Target, an HPt domain-containing protein from Thiocapsa: MEPSLGSGADVEAPSQVGTSPDLSLLDLRVIAQLIEDLGRESVMELLGLFQTESDRRRCCIEAAVADGDPAAACHEAHALKGSSLTFGACKLGALALAMEQAGRRGDLEGLAVDLPTLARLTAETQAALLSVFTEDSPNRDP

Starting design, a 72-residue minibinder: PTLREQLREWKRIRKDMLKDMVKTVREFKGLPGFGAKSEAAMMKTFSPFINRLADVMDEILELERLIAEAEQ

Here is the predicted structure of the unmutated complex.
């Protein structure tokens, strides 16, 4: 029962999330347009790229905050915002936008306060996106 | 061009970038011996595309904001 595309956060978060991914994290209209434009299989292939990139950008933001470098955090949050919104990850994208703005104004404290939420949303978003495309669960939740 | 025409063009640019990324993924995965090492090389190839995608999204978001203000 362990998907190979599971996020690196599956060790940290399985008990809190349960088995029901949170689709409210996604803008399904954006995802539907991607599928119309590219085809479902093509979007699934790009999801692997997004999962790797979103996790890498999260780590880079954490490192930038630890280094006291808000400009670097701003740059990394900008990239995360762009990819998140492209894949309909609207909540993660909104957080990335807020963190980009905090980094632009040098607000290291605001950035640090947001890091736990960033880690959680990144993992939950990856799980939500996977559920839209794999339908691997038998319908346990009606 | 109108704001809506500009938005449509930027969305077309994004769509073409995403199609190119899909084609590139398929070309890497079709190579003999594709595995973890070649996957890492593939991800490195995508770094400029991801950075460019963020810039394209900035253009799209700004145009959407301007259209919403103009059409209130």
């Amino acid at each position: 029962m362990e998907p190979s595309l599971g996020s690196g956060a599956d060790v940290e978060a399985p008990s809190q999330v349960g088995t029901s991914p949170d689709l409210s994290l996604l803008d399904l209209r954006v995802i539907a347009q991607l599928i119309e434009d590219l085809g479902r299989e093509s979007v699934m292939e790009l999801l692997g790229l997004f999962q790797t990139e979103s996790d890498r950008r999260r780590c880079c933001i954490e490192a930038a905050v630890a280094d006291g470098d808000p400009a670097a955090a701003c740059h990394e949050a900008h990239a995360l915002k762009g990819s998140s919104l492209t894949f309909g990850a609207c909540k993660l994208g909104a957080l990335a936008l807020a963190m980009e703005q905090a980094g632009r104004r040098g607000d290291l404290e605001g950035l640090a306060v947001d890091l736990p939420t960033l880690a959680r949303l990144t993992a939950e978003t990856q799980a939500a996106l996977l559920s839209v495309f794999t339908e691997d669960s038998p319908n346990r939740d009606p | 061009p109108t704001l809506r025409e500009q938005l449509r063009e930027w969305k077309r640019i994004r769509k073409d970038m995403l199609k190119d990324m899909v084609k590139t993924v398929r070309e890497f995965k079709g190579l003999p011996g594709f595995g973890a090492k070649s996957e890492a090389a593939m991800m490195k190839t995508f770094s400029p595309f991801i950075n460019r995608l963020a810039d394209v999204m900035d253009e799209i978001l700004e145009l959407e904001r301007l259209i919403a203000e103009a059409e209130q």

The site lay on the target's helices. Binder helix 1 faced target D37, L38, S42, E45, L46 and L49, and reached T86 through its own L18. Binder helix 2 ran from target L49, T52, E53 and R57 to H78, K81, G82, L85 and T86. All structures and binding changes described here were predicted computationally, and none was measured at the bench. Each step made two replacements in the incumbent, the best design up to that point.

## Step 1: V22F and L53G

V22F with L53G gave a much worse predicted binder. In the starting design, binder V22 rested against target S42 and L46, and binder L53 against target T86. The variant could not be placed reliably, so its contacts were unknown. Phenylalanine may have crowded a space suited to valine, while glycine removed a nonpolar side chain and may have loosened helix 2.

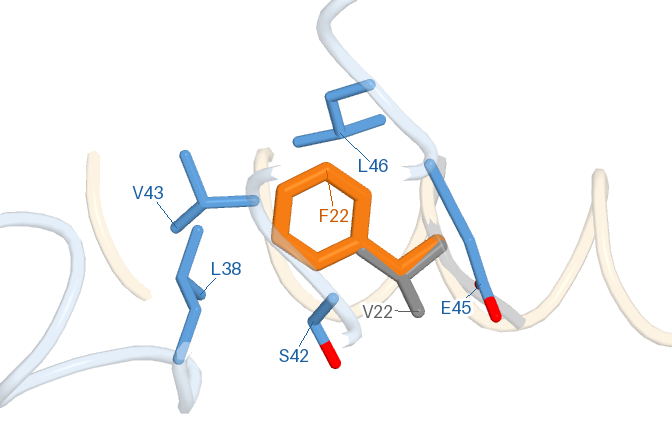
V22F, with the variant laid onto the earlier pose, near target L38, S42, V43, E45 and L46 (old side chain gray, new orange, target residues blue). The close-ups each come from a single predicted structure, whose polar contacts are dashed; the description keeps to bonds found in a majority of the models.

## Step 2: R26E and D58F

Predicted binding under R26E and D58F was impaired. Binder R26 had hydrogen-bonded to target S42 and formed a salt bridge with E45; glutamate instead put a negative charge beside E45. Binder D58 had hydrogen-bonded to target H78 and paired with K81, whereas phenylalanine made no consistent contact. Losing these polar interactions probably outweighed any relief from removing the aspartate near target E100.

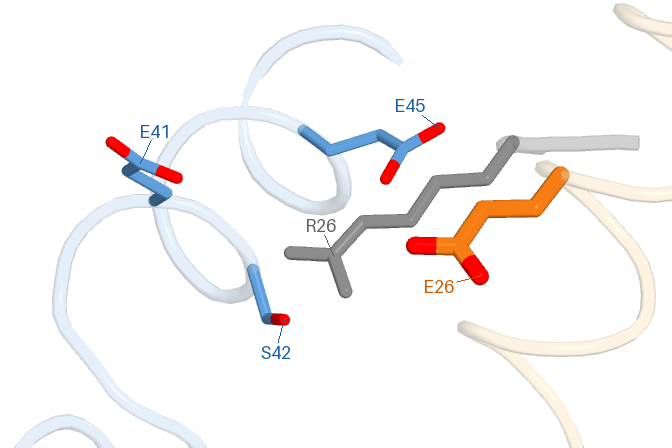
R26E beside target E41, S42 and E45.

## Step 3: R14H and D58F

According to the prediction, the R14H/D58F variant bound worse than the incumbent. Binder R14 had only grazed target T86, and histidine both leaned on it and hydrogen-bonded to it. Binder F58 again gave up the links to target H78 and K81. Its presence in two weaker variants suggested that the aspartate mattered, although D58F was never tested alone.

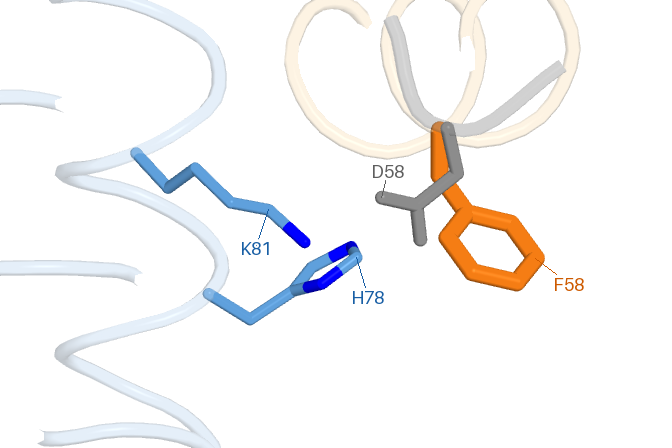
D58F beside target H78 and K81.

## Step 4: L18F and S47A

For L18F with S47A, the computed verdict was strongly unfavorable. Binder L18 sat among target L38, L46 and T86, and phenylalanine kept these neighbors while adding L34. Binder position 47 stayed at the fringe, near target R56, as either serine or alanine. The contacts did not explain the decline, though a rigid ring may have fitted poorly where a branched leucine had been.

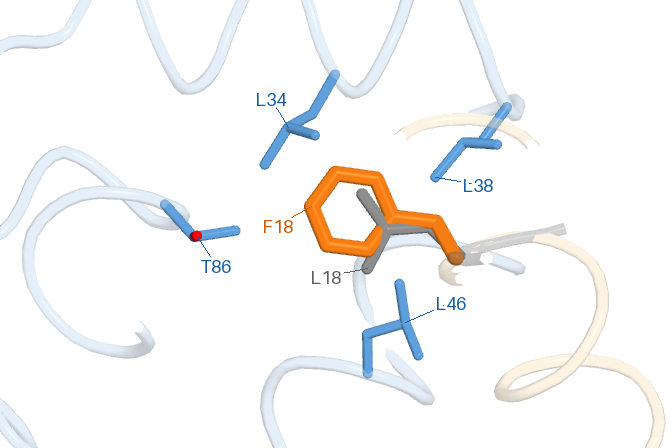
L18F among target L34, L38, L46 and T86.

## Step 5: V25A and A54T

Our model estimated that V25A with A54T diminished binding. Shortening binder V25 removed its nonpolar contact with target L49. Binder A54 had touched target H78; threonine also reached A79 and G82 and hydrogen-bonded to the A79 backbone. These additions brought no net benefit, perhaps because the valine was missed, or because a branched side chain sat awkwardly so near the target's main chain.

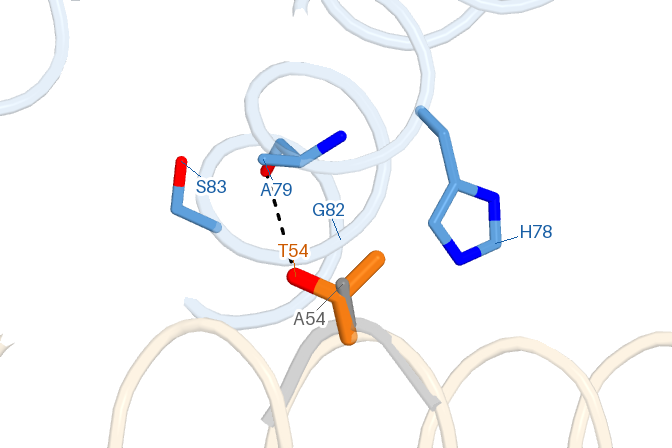
A54T against target H78, A79, G82 and S83.

## Step 6: K15R and A54S

K15R with A54S produced essentially no change in predicted binding. Arginine at binder position 15 stayed against target D37 but lacked the lysine's salt bridge. Serine at binder position 54 kept the contact with target H78 and added hydrogen bonds to the backbone of H78 and A79. Either both changes were minor or they offset each other, and the starting design remained the incumbent.

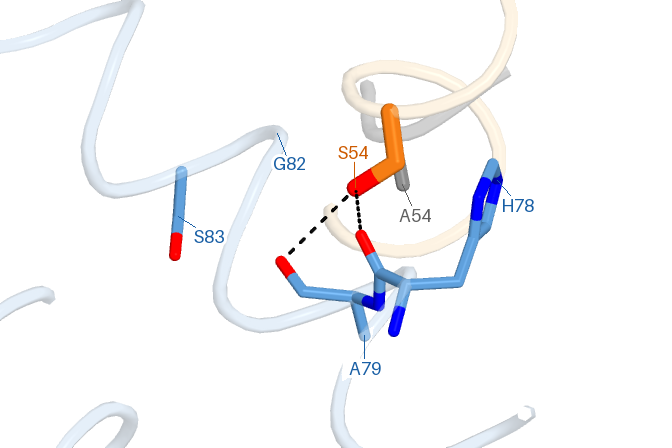
A54S against target H78, A79, G82 and S83.

## Step 7: N51D and A54Q

Binding under N51D and A54Q was predicted to be impaired. Binder N51 had hydrogen-bonded to target R57, which aspartate scarcely reached despite its complementary charge. Glutamine at binder position 54 traded target H78 for A79 and G82, with a hydrogen bond to the A79 backbone. The salt bridge between binder D58 and target K81 also disappeared, suggesting that the longer side chain may have shifted this part of helix 2.

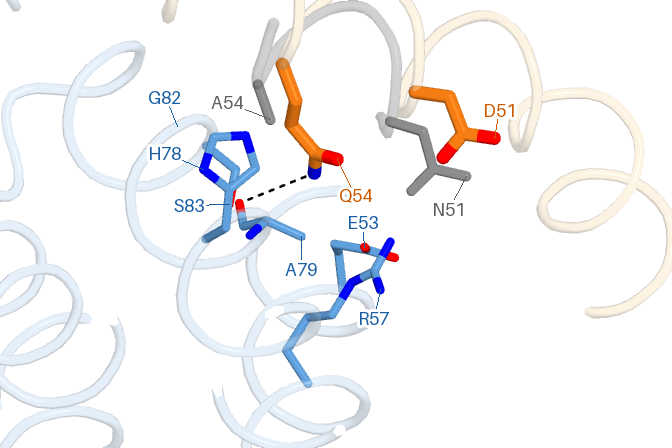
A54Q and N51D with target E53, R57, H78, A79, G82 and S83.

## Step 8: L53K and M57N

In the prediction, the L53K/M57N variant bound far worse than the incumbent. Lysine at binder position 53 still lay against target T86, as leucine had. Binder M57 had covered target G82 and L85; asparagine left L85 and hydrogen-bonded to T86 and the G82 backbone. A likely cost was burying charged and polar groups, which must shed water, where hydrophobic side chains had been.

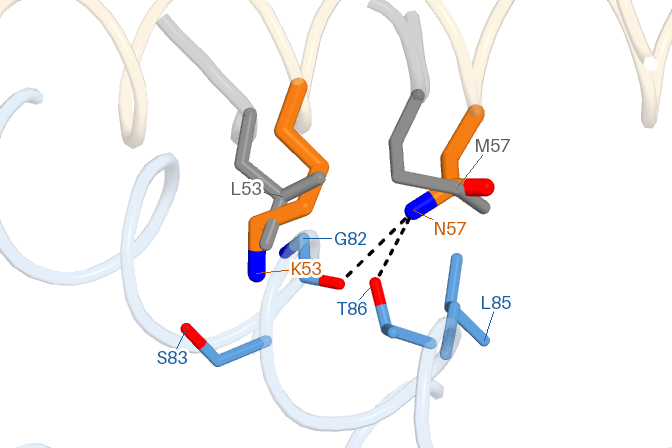
M57N and L53K facing target G82, S83, L85 and T86.

## Step 9: I50T and A54P

The modelled verdict on I50T with A54P was unfavorable. The contacts offered no explanation, since binder position 50 still met target E53 and binder position 54 still met target H78. Proline lacks the amide hydrogen that a helix needs and may have distorted helix 2, while threonine offered less nonpolar surface than isoleucine.

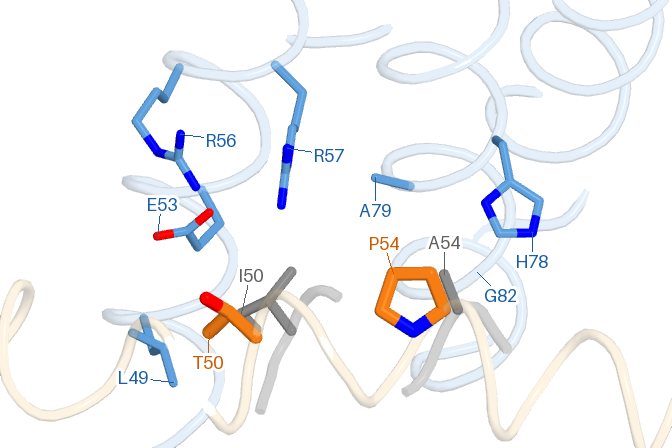
I50T and A54P with target L49, E53, R56, R57, H78, A79 and G82.

## Step 10: L18Q and I50L

Our model estimated that L18Q with I50L sharply diminished binding. Glutamine at binder position 18 kept target L38 but lost L46 and T86. Leucine at binder position 50 preserved the contact with target E53. The polar amide, poorly matched to a largely hydrophobic patch, was the more plausible cause.

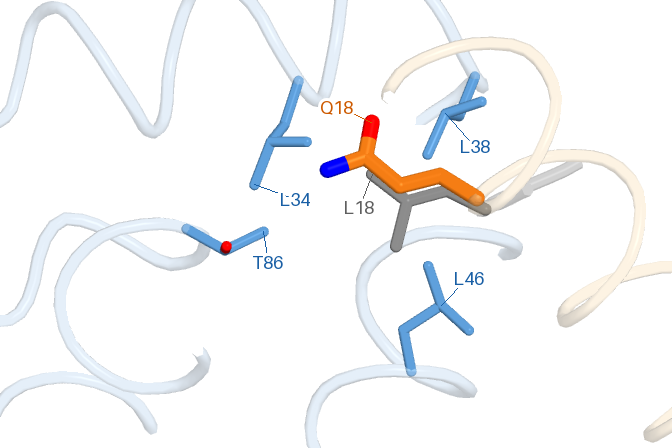
L18Q among target L34, L38, L46 and T86.

## Step 11: K15R and A54G

K15R with A54G gave a better predicted binder. Binder R15 again touched target D37 without a salt bridge. Glycine gave up alanine's contact with target H78 and only skimmed H78, K81 and G82, but other binder residues engaged: R14 with target T86, L53 with target G82, and D55 with target H78 through a backbone hydrogen bond.

Because step 6 also contained K15R, the advantage over that variant came from glycine in place of serine. Having no side chain may have let the helices settle closer together. Both replacements were carried forward in the new incumbent.

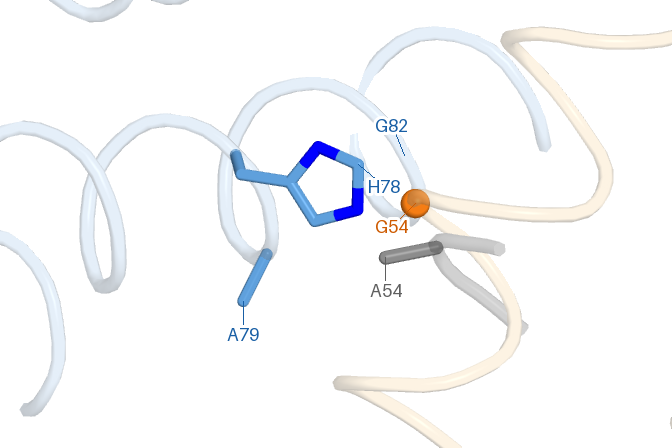
A54G opposite target H78, A79 and G82.

## Step 12: K19H and L61Q

Predicted binding under K19H and L61Q was severely impaired. Histidine at binder position 19 kept lysine's contact with target L38 and added a hydrogen bond to the D37 backbone. Binder L61 had rested on target L85, which glutamine hardly reached, and binder L53 lost target G82. Weaker hydrophobic contact along helix 2 probably outweighed the new bond.

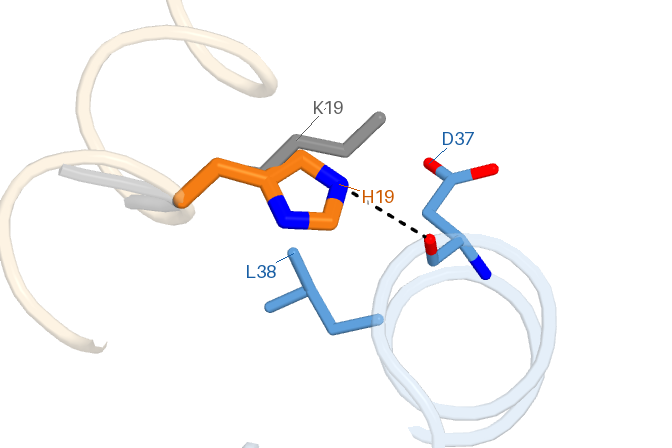
K19H beside target D37 and L38.

## Step 13: L18M and L61F

The prediction had the L18M/L61F variant binding far worse than the incumbent. Binder L18 by now touched target F87 as well as L38, L46 and T86; methionine retained these and added L34. Phenylalanine at binder position 61 lost target L85. Binder R14, S47 and I50 also parted from target T86, R57 and A79, respectively. Both replacements were hydrophobic, so shape appeared to matter as well as chemistry.

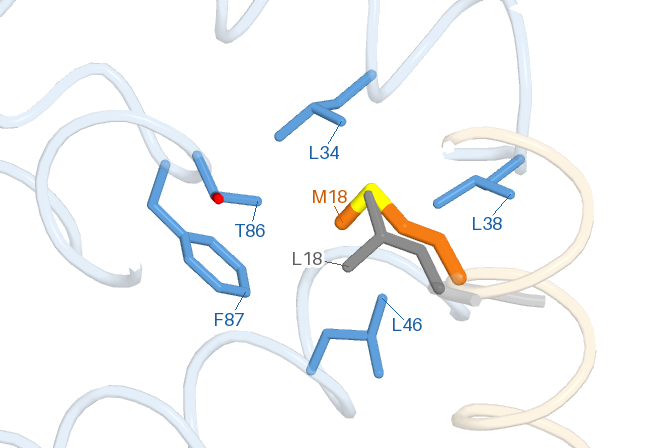
L18M among target L34, L38, L46, T86 and F87.

## Step 14: L18I and N51S

For L18I with N51S, the computed verdict was strongly unfavorable. Isoleucine at binder position 18 held target L38 and T86 but not L46 or F87, possibly because it branches closer to the backbone than leucine. Serine at binder position 51 exchanged the hydrogen bond to target R57 for a backbone one with target H78. Binder L61 also came away from target L85.

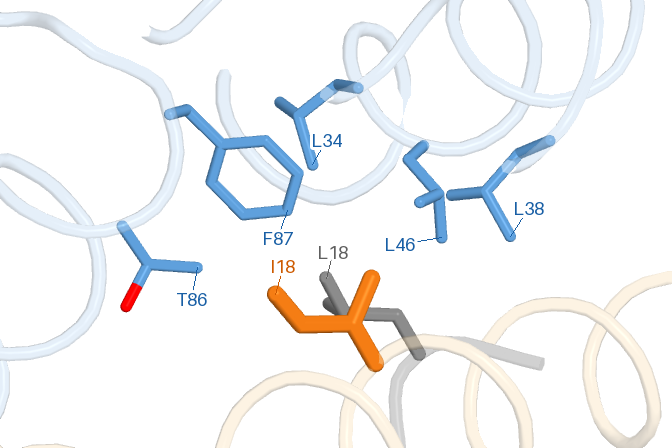
L18I among target L34, L38, L46, T86 and F87.

## Step 15: L18A and V25K

Our model estimated that L18A with V25K greatly diminished binding. Alanine at binder position 18 reached only target L38, probably leaving a gap in the hydrophobic patch. Lysine at binder position 25 lay along target E45 and L49, where the incumbent's valine had merely brushed L49. Elsewhere, binder R14, M43 and I50 lost target T86, L49 and A79, respectively.

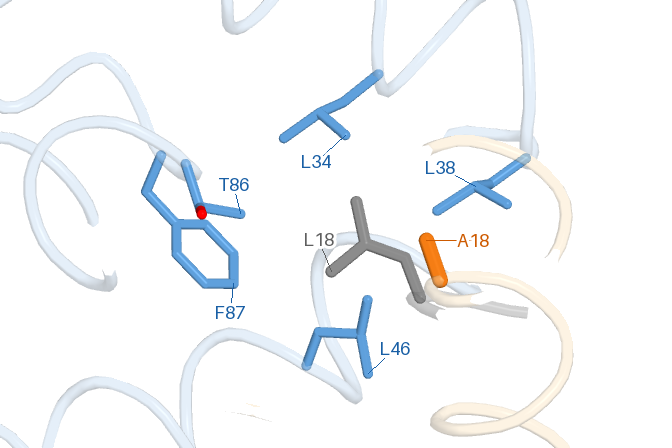
L18A among target L34, L38, L46, T86 and F87.

## Step 16: M43Y and M57Q

M43Y with M57Q gave a worse predicted binder. Tyrosine at binder position 43 kept target L49 and T52 but lost methionine's contact with E53. Glutamine at binder position 57 still covered target G82 and L85 and hydrogen-bonded to T86, while binder R14 lost target T86 and binder S47 its bond to target R57. As in step 8, an amide may have been a poor substitute for binder M57, though the bulky tyrosine could also have contributed.

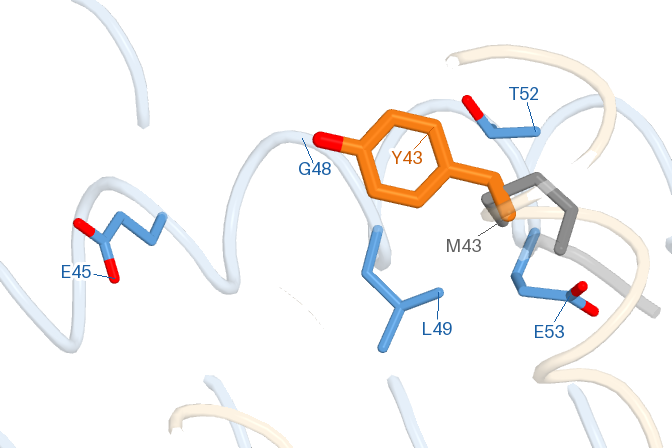
M43Y near target E45, G48, L49, T52 and E53.

## Step 17: M21K and G54A

Predicted binding under M21K and G54A was preserved. Lysine at binder position 21 touched target L46, as methionine had. Restoring binder A54 recovered its contact with target H78 but undid the step 11 gains at binder L53 and D55. Meanwhile, binder F46 and S47 engaged target E53, and S47 switched to a backbone hydrogen bond with target R57. Either glycine's advantage was modest or these other changes compensated. The incumbent was retained.

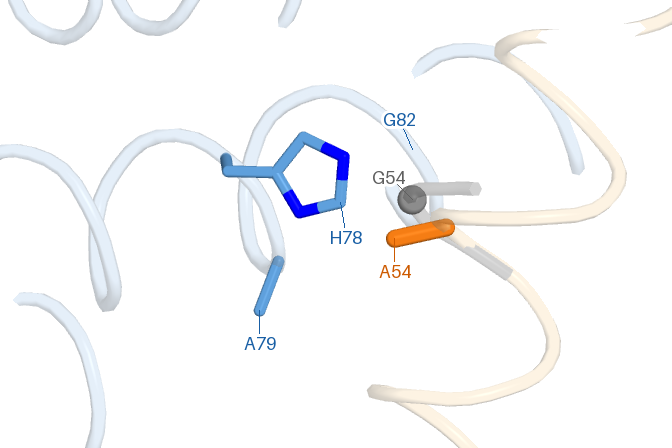
G54A opposite target H78, A79 and G82.

## Step 18: M21Q and M43Q

According to the prediction, the M21Q/M43Q variant bound better than the incumbent. Binder Q21 kept the contact with target L46. Binder Q43 stayed against target L49 and T52, gave up E53, and hydrogen-bonded to the L49 backbone.

Contacts along helix 1 shifted. Binder V22 gained target L38, and binder V25 and K29 reached target E45, while binder L18 lost target L46 and binder R26 lost its salt bridge with target E45. Glutamine may have suited both positions by combining a nonpolar stem with a polar tip, but neither replacement was tested alone. Both were kept.

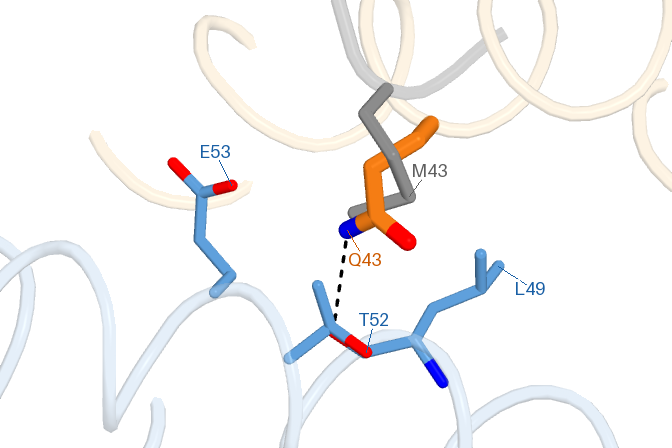
M43Q against target L49, T52 and E53.

## The final design

The best design overall carried K15R, M21Q, M43Q and A54G. It was predicted to bind far better than the starting design, with a confidently modelled interface.

Final sequence: PTLREQLREWKRIRRDMLKDQVKTVREFKGLPGFGAKSEAAMQKTFSPFINRLGDVMDEILELERLIAEAEQ

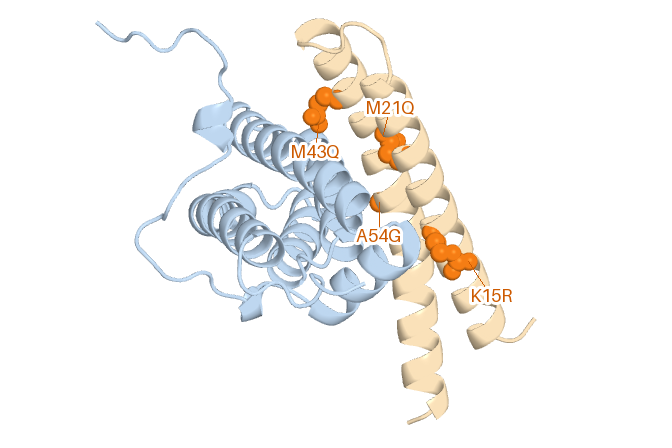
The final complex, with the target pale blue, the binder pale orange and side chains that differ from the start as orange spheres.

Since replacements came in pairs, the preferences at individual positions were inferred. The predictions favored a hydrophobic center, with binder L18 against target L38, T86 and F87, binder V22 against target L38 and L46, and binder L53, M57 and L61 along target G82 to T86. Binder F46 and I50 added nonpolar contact with target F87 and A79, respectively. Every variant that replaced binder L18 fared far worse, whether the substitute was larger, smaller, polar or similar in size.

Around this center, the predictions favored polar partners: binder D58 for target K81, binder D55 for target H78, binder S47 and N51 for target R57, and binder R26 and K29 for target S42 and E45. They also favored glutamine at binder positions 21 and 43 together, and a very small residue at position 54, where glycine featured in the best design and alanine and serine were tolerated.

The predictions argued against larger residues or proline at binder position 54, phenylalanine at 18, 22, 58 or 61, polar substitutes at 53, 57 or 61, and an acidic residue facing target E45. For this target, they generally favored close-fitting side chains over extra hydrogen bonds gained at the expense of that fit.